Student: How can a helical minibinder cover a site where greasy side chains lie among polar loops and acidic residues? The target is a STAS/SEC14 domain-containing protein from Halobacteria, possibly just one domain of it.

Target sequence: MTELIERTDEYTIELDEEQGVPIFTYNAFVSGEELRDIARTWADFIASEDADQYVVNTESISAHDDADKRWLAETWIPDLIDHGVRHGAGVYADSAIASMDMEEIEGQLNAIDPDFEYRIFGSDDDALEWLAAQ

Starting binder: SKEDLMKARADAAESLYDNQIKNLDKIVKVKDLKEADKKKILELFVTLEYRLEQFKQKPDDDEKLDDLLEKVAEIEEFVAENQ

Predicted structure:
Amino acid sequence: MTELIERTDEYTIELDEEQGVPIFTYNAFVSGEELRDIARTWADFIASEDADQYVVNTESISAHDDADKRWLAETWIPDLIDHGVRHGAGVYADSAIASMDMEEIEGQLNAIDPDFEYRIFGSDDDALEWLAAQ
Amino acid sequence: SKEDLMKARADAAESLYDNQIKNLDKIVKVKDLKEADKKKILELFVTLEYRLEQFKQKPDDDEKLDDLLEKVAEIEEFVAENQ
Repeated sequence: MTELIERTDEYTIELDEEQGVPIFTYNAFVSGEELRDIARTWADFIASEDADQYVVNTESISAHDDADKRWLAETWIPDLIDHGVRHGAGVYADSAIASMDMEEIEGQLNAIDPDFEYRIFGSDDDALEWLAAQ
Repeated sequence: SKEDLMKARADAAESLYDNQIKNLDKIVKVKDLKEADKKKILELFVTLEYRLEQFKQKPDDDEKLDDLLEKVAEIEEFVAENQ
């Protein structure tokens, strides 16, 4: 069961009621400061739920700007880890470019802290199944 | 109507973008892409995504259309060189 928390033109926040896992979805392509503002809103929600896991669905982003990748790895994820987040799951678009992009992100995020693990999936359901096993 | 024409132009640009993703699928099936080629592909598509979004905001702007088409042509050339 998923509860709708917030929906805008740019993103959706849902909560998986059974696992207590936030699910964040980009509804459109975003980058730069807009992406970072959205991600900060998502981090606030994670903290308010005391969640230790999350899903981000990036099917609307085929490739990330390099500066955004660096910001995620150097700022966003470390802040989440400081708040107790230990697992993150990404859901990417069914395309070769999205796969290549998210494989780079997966590698970068897994290099941050050995207590934090990030994996990528082809669907929200697969991501939630993996998180439930952790 | 003008609104219908604007939507049709935006839809056509989106179709060009989708075609470039499909064109790349033909190359990525080759498992041994070098890291430099992967980086180049991602750089090309980040710029393409940005230009598509700029054009969609103002689909009657021919300068933004020209910018988008320039990147499409660059990607098509890259694909042809790596066949």

Tutor: It has to bury nonpolar surface while leaving polar groups with partners. Initially, the binder's first helix lies against the target's Ala96, Ile97 and Met100, while its second runs from Met100 past the loop at Ser62 to Asp65 and on to Phe29. All structures here are computed, and each change in binding reflects how a prediction model rates that variant's interface, not a measurement.

Student: Binder Glu53 rests against target Phe29. What does E53Y do?

Tutor: It gives a predicted gain and becomes the baseline, the design on which further edits are made. Tyr53 also meets Phe29, and its ring probably offers that aromatic side chain a broader surface.

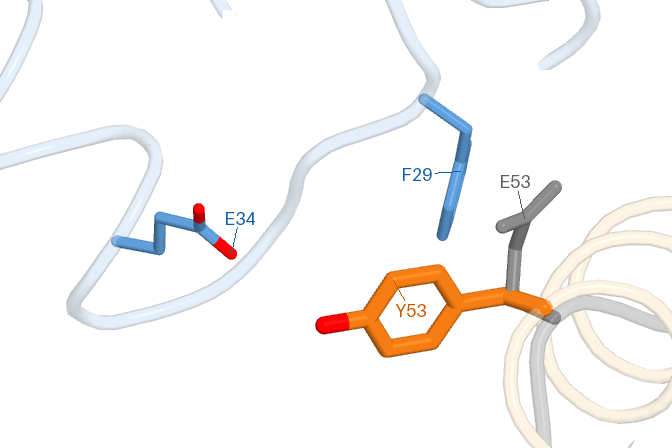
E53Y beside target Phe29 and Glu34, with the old side chain in gray, the new in orange and target residues in blue. In every panel, a dashed line is a polar contact in that particular model; the text follows the consensus of the predictions, so the two can differ.

Student: What about K29M with Y53L? The binder's Lys29 has no consistent partner, and Tyr53 touches target Phe29.

Tutor: The calculation strongly disfavors the pair, so both are dropped. The binder can no longer be placed reliably. Losing the aromatic ring may matter, but the two edits cannot be separated.

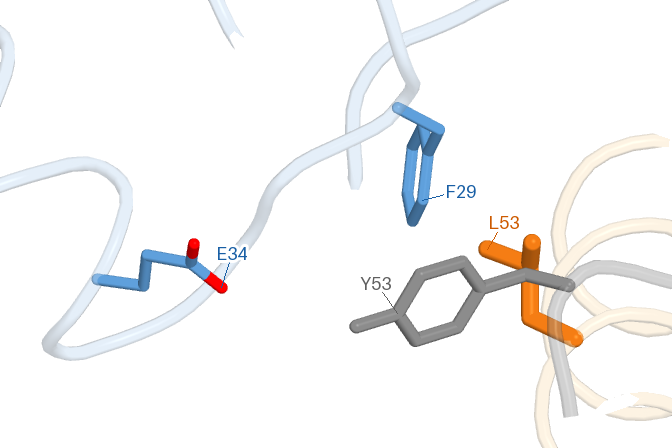
Y53L with target Phe29 and Glu34.

Student: Binder Glu49 touches target Phe29, Ile61 and Ser62, and hydrogen-bonds to the backbone of Ser62 and Ala63. How does E49S fare?

Tutor: It brings a large predicted loss, and the baseline stands. No dependable binding arrangement emerges. In this setting, serine may be too short to replace glutamate's hold on the loop.

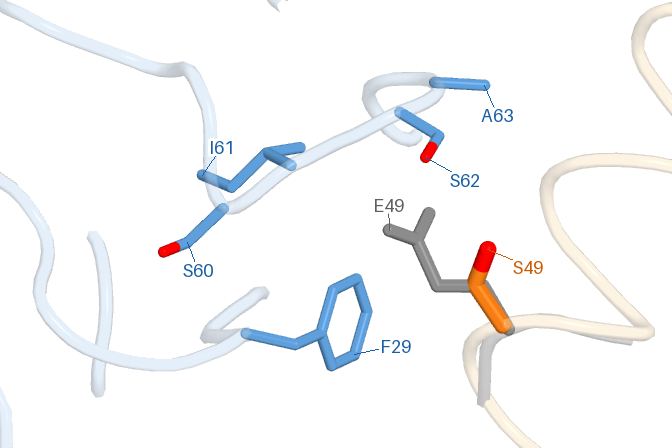
E49S, overlaid on the earlier design's pose, near target Phe29, Ser62 and Ala63.

Student: Suppose V28T comes with K29D. Binder Val28 contacts target Ala96, while Lys29 still has no regular contact.

Tutor: The modelled interaction gets much weaker, and neither edit is kept. The binder's position is uncertain. A hydroxyl in a nonpolar contact could be costly, as could a new negative charge near an acidic target.

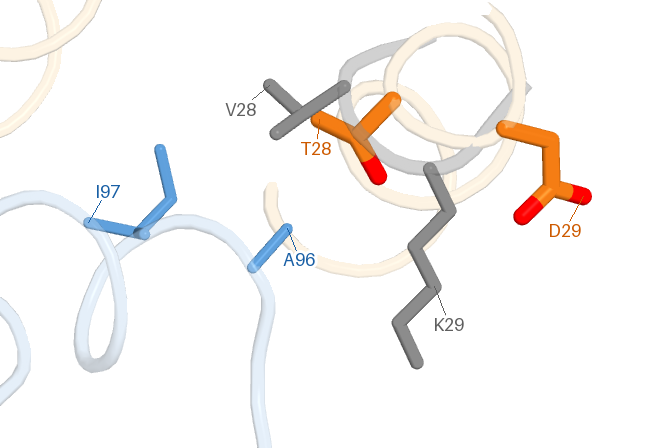
V28T and K29D with target Ala96 and Ile97.

Student: Binder Ile21 only grazes target Ser62 and Ser95. What happens with I21E?

Tutor: This mutant is favored by the calculation and becomes the baseline. Glu21 brushes the same serines and Ile97. Elsewhere, binder Asp25 gains packing and a backbone hydrogen bond with target Ile97, and binder Tyr53 bonds to target Glu34, though binder Tyr17 loses its bond to Ser62. Glutamate may suit this polar edge and let the helix settle differently.

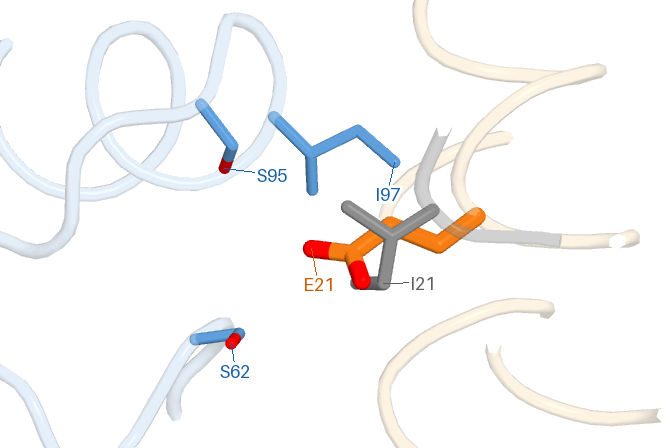
I21E among target Ser62, Ser95 and Ile97.

Student: And E21T, at that same lightly touching position?

Tutor: That is a predicted loss, so Glu21 stays. Threonine skims only target Ile97, and binder Asp25 stops packing against that residue. Polarity alone seems insufficient; length or charge may count too.

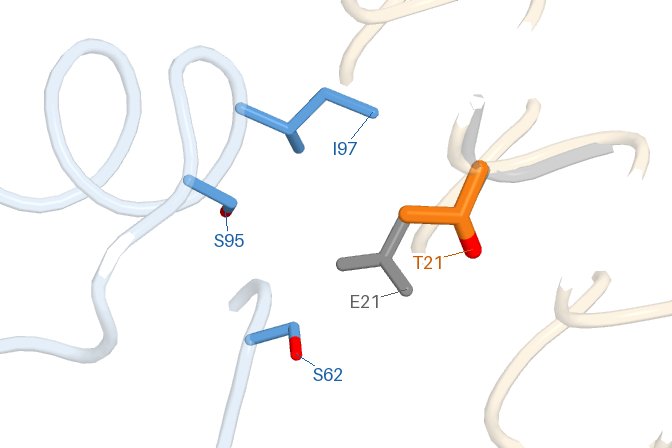
E21T among target Ser62, Ser95 and Ile97.

Student: Binder Val46, on the second helix, sits against target Ala63, His64 and Asp65. How does V46L compare?

Tutor: The modelled interaction weakens, and valine is retained. Leucine keeps those contacts and reaches target Phe29, while binder Glu21 gains a hydrogen bond to target Ser95. However, binder Tyr53 loses its bond to Glu34. The extra bulk may shift how the helix lies on the loop.

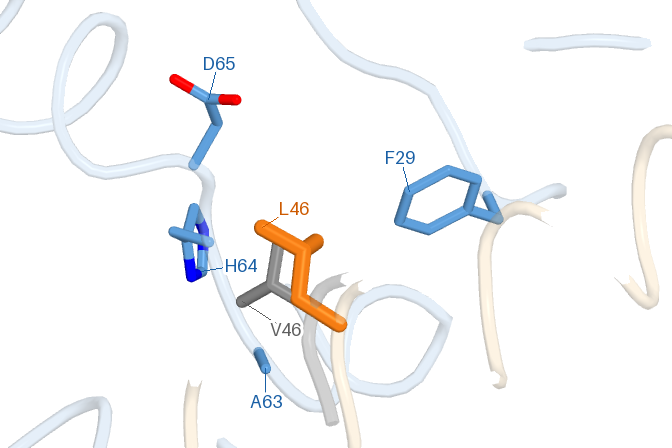
V46L with target Phe29, Ala63, His64 and Asp65.

Student: Its neighbor Phe45 leans on target Ser62 and Ile97. What comes of F45M?

Tutor: The calculation favors it, and Met45 joins the baseline. It keeps both contacts and adds target Ala63. The binder's Tyr17 and Glu21 now hydrogen-bond to Ser62, although its Leu24 eases away from Ile97. A flexible chain plausibly fits between loop and helix better than a rigid ring.

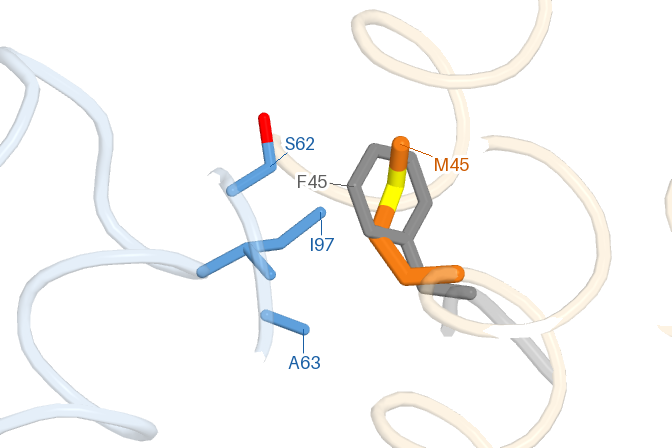
F45M with target Ser62, Ala63 and Ile97.

Student: What if E49S is combined with Y53E? Both old residues touch target Phe29. Glu49 also hydrogen-bonds to target Ser62 and the backbone of Ser62 and Ala63, and Tyr53 to target Glu34.

Tutor: The modelled interaction gets stronger, and both edits carry forward. Ser49 and Glu53 each touch Phe29, and Ser49 bonds to Ser62. The backbone and Glu34 bonds disappear, as do binder Glu21's bond to Ser62 and binder Tyr50's packing against Phe29, while binder Ile41 reaches target Ile97. These contacts do not readily explain the gain. Since E49S alone is strongly disfavored in the earlier baseline, its effect apparently depends on its surroundings, which now differ at positions 21, 45 and 53.

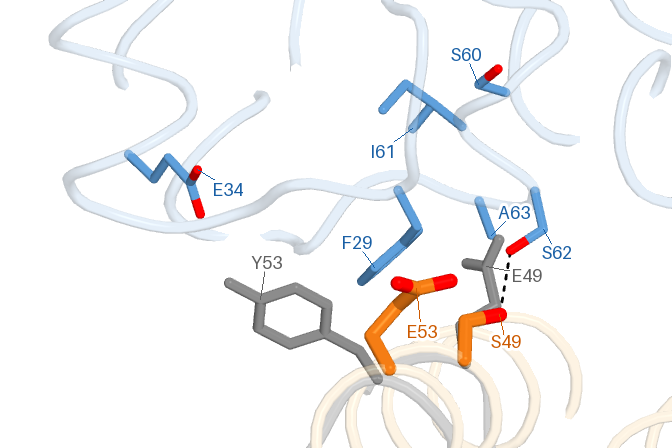
E49S and Y53E near target Phe29, Glu34, Ser62 and Ala63.

Student: With binder Ser49 touching Phe29 and bonded to Ser62, what does S49L do?

Tutor: It is disfavored by the calculation, so serine remains. Leucine contacts both target residues but cannot make the hydrogen bond, which is the likely cost. A salt bridge appears between binder Lys39 and target Glu104 without rescuing the mutant.

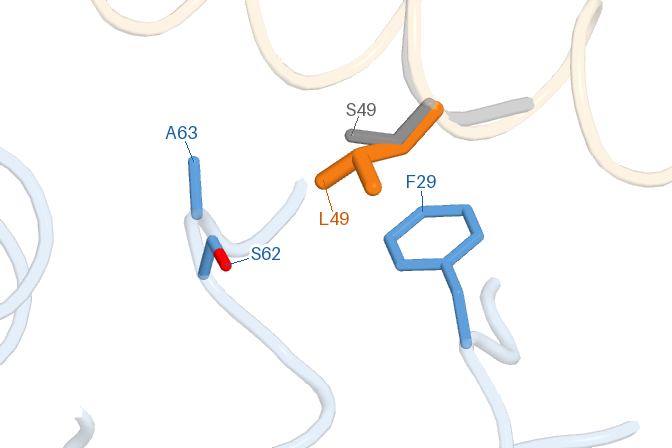
S49L with target Phe29, Ser62 and Ala63.

Student: Binder Asp25 nestles against target Ser95, Ala96 and Ile97, hydrogen-bonding to the backbone of the latter two. What about D25R?

Tutor: A predicted loss follows, and Asp25 is kept. Arginine retains only the Ile97 contact, which binder Ile41 loses, while the Lys39 bridge to target Glu104 shows up again. Aspartate probably caps the start of the target helix by accepting bonds from exposed backbone NH groups, something arginine's side chain cannot do.

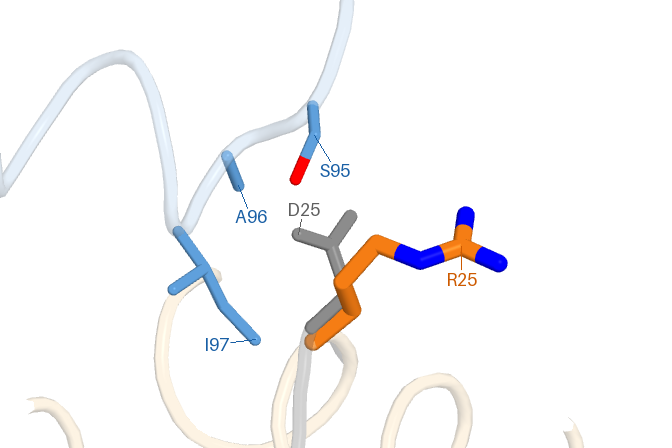
D25R beside target Ser95, Ala96 and Ile97.

Student: How does V28T do alone? Binder Val28 now lies against target Ala96 and Met100.

Tutor: The prediction is essentially unchanged, and the baseline keeps valine. Threonine, similar in shape, holds both contacts and adds target Ile97. That casts suspicion on K29D in the earlier pair, though the baseline has since changed.

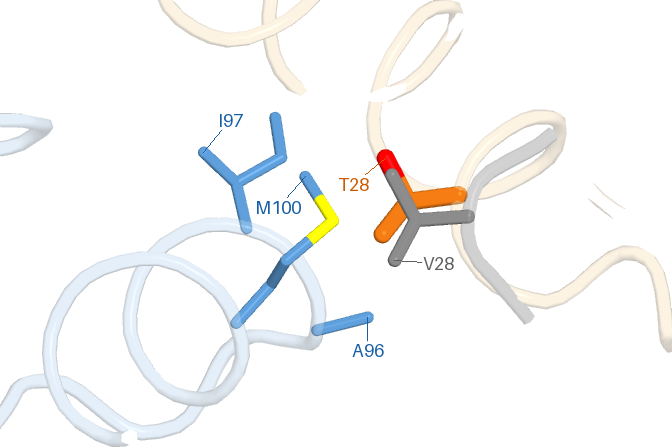
V28T with target Ala96, Ile97 and Met100.

Student: Back at binder Ser49, the partner of target Phe29 and Ser62, what does S49V give?

Tutor: A weaker modelled interaction, so it is set aside. Valine touches Phe29 but lacks the Ser62 bond. Binder Ile41 leaves target Ile97, and binder Lys39 pairs with Glu104. Together with leucine, this suggests that the small hydroxyl is worth more here than added nonpolar surface.

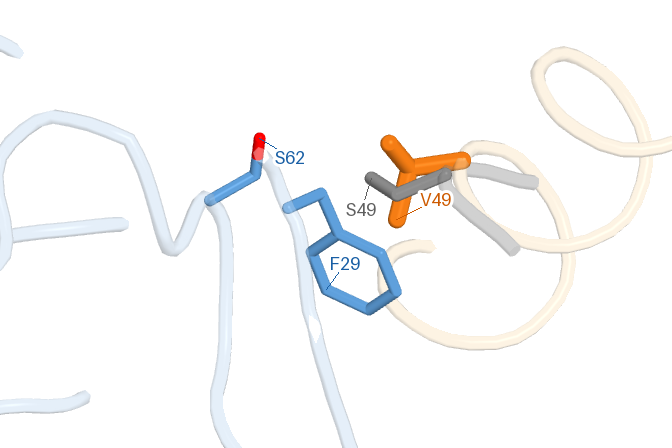
S49V beside target Phe29 and Ser62.

Student: Binder Leu24 makes only glancing contact with target Ile97. What is the effect of L24K?

Tutor: The predicted loss is large, and leucine stays. The mutant has no trustworthy placement on the target. Leucine may help hold the binder's own helices together, or lysine's charge may be unwelcome beside Ile97.

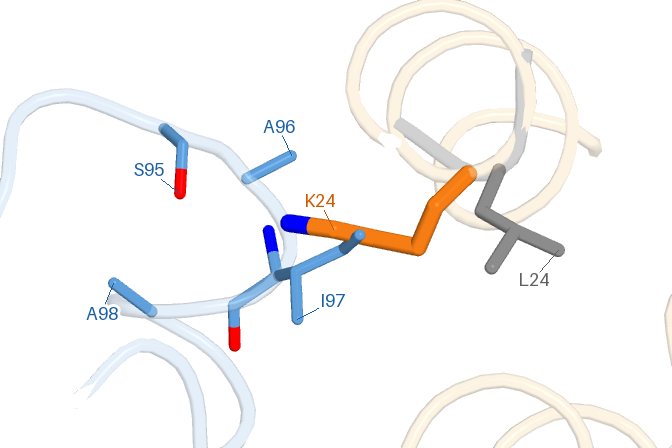
L24K, overlaid on the earlier design's pose, near target Ser95, Ala96, Ile97 and Ala98.

Student: And D25M, replacing the aspartate that bonds to the backbone of target Ala96 and Ile97?

Tutor: It is heavily disfavored by the calculation, leaving the baseline as it is. Methionine touches target Ser95 and Ile97 without those bonds, and binder Lys29 loses a contact it has by now made with Ala96. Nonpolar packing seems a poor substitute for the cap.

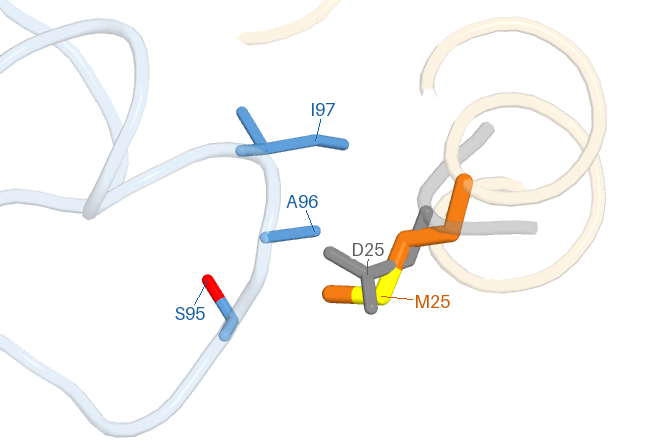
D25M beside target Ser95, Ala96 and Ile97.

Student: What about D25P with Y50M? Asp25 has those same backbone bonds, and binder Tyr50 just brushes target Phe29 and Ser31.

Tutor: The modelled interaction becomes far weaker, and neither is adopted. Met50 settles against Phe29, but Pro25 touches only target Ala96. Binder Val28 loses Ala96 and Met100, and binder Lys29 loses Ala96. Proline cannot supply the cap and may distort the first helix, although Y50M could share the blame.

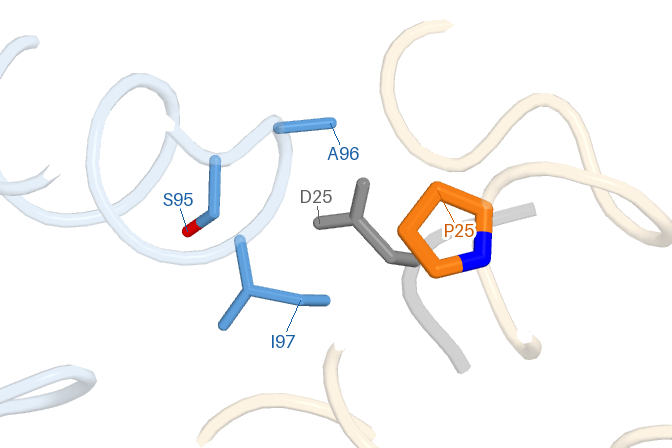
D25P beside target Ser95, Ala96 and Ile97.

Student: Binder Val46 still meets target Ala63, His64 and Asp65. How does V46R turn out?

Tutor: It produces a large predicted loss, so valine remains. Arginine forms a salt bridge with Asp65 and keeps His64 but gives up Ala63. Binder Ser49 loses its bond to target Ser62, even as binder Glu21 gains one and binder Tyr50 meets Phe29. As with leucine, a larger side chain seems to disturb the fit along this loop.

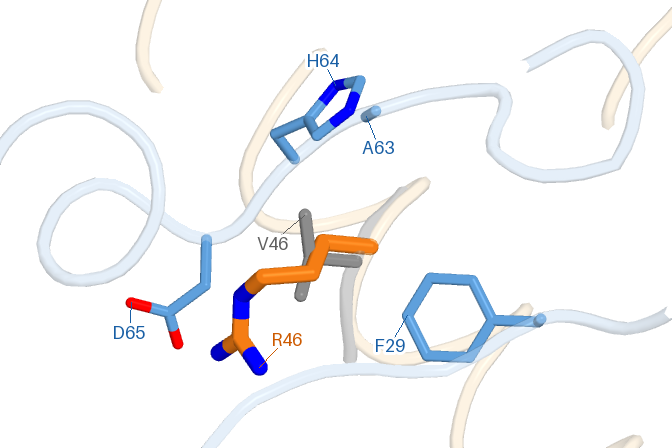
V46R with target Phe29, Ala63, His64 and Asp65.

Student: Which design comes out best overall?

Tutor: The baseline carrying I21E, F45M and E49S, with position 53 back at its starting glutamate. Its predicted interaction is far stronger than the starting binder's, and its interface is modelled with confidence.

Final binder: SKEDLMKARADAAESLYDNQEKNLDKIVKVKDLKEADKKKILELMVTLSYRLEQFKQKPDDDEKLDDLLEKVAEIEEFVAENQ

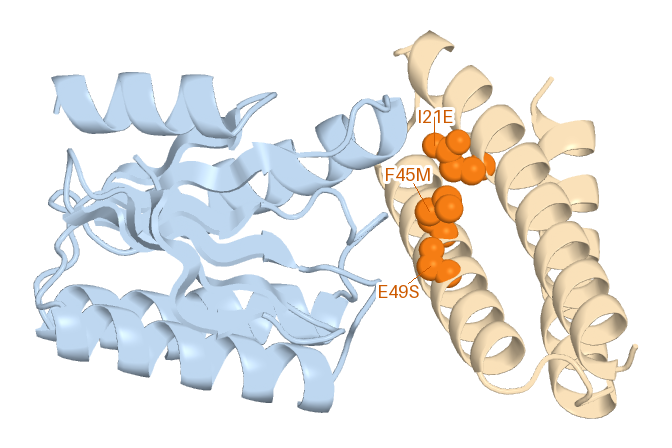
The final complex, with the target pale blue, the binder pale orange and side chains that differ from the start as orange spheres.

Student: So what does this target want from a binder?

Tutor: On the binder's first helix, the predictions favor Asp25 bonding to the backbone of target Ala96 and Ile97, glutamate over isoleucine or threonine at 21, and a compact valine or threonine at 28. On the second, they favor flexible Met45 over phenylalanine. It covers the target's Ile97 and Met100 patch together with binder Ile41 and Leu42, which are never varied. Along the target's loops, they favor small Val46 and, in the final setting, Ser49 bonding to target Ser62 with Glu53 against Phe29.

They disfavor giving up the aspartate at 25, putting lysine at 24, enlarging 46, or making Ser49 nonpolar. Replacing binder Lys29 is suspect, though that is only seen in paired edits. An extra salt bridge does not ensure a predicted gain: close fit and well-placed hydrogen bonds appear to matter more.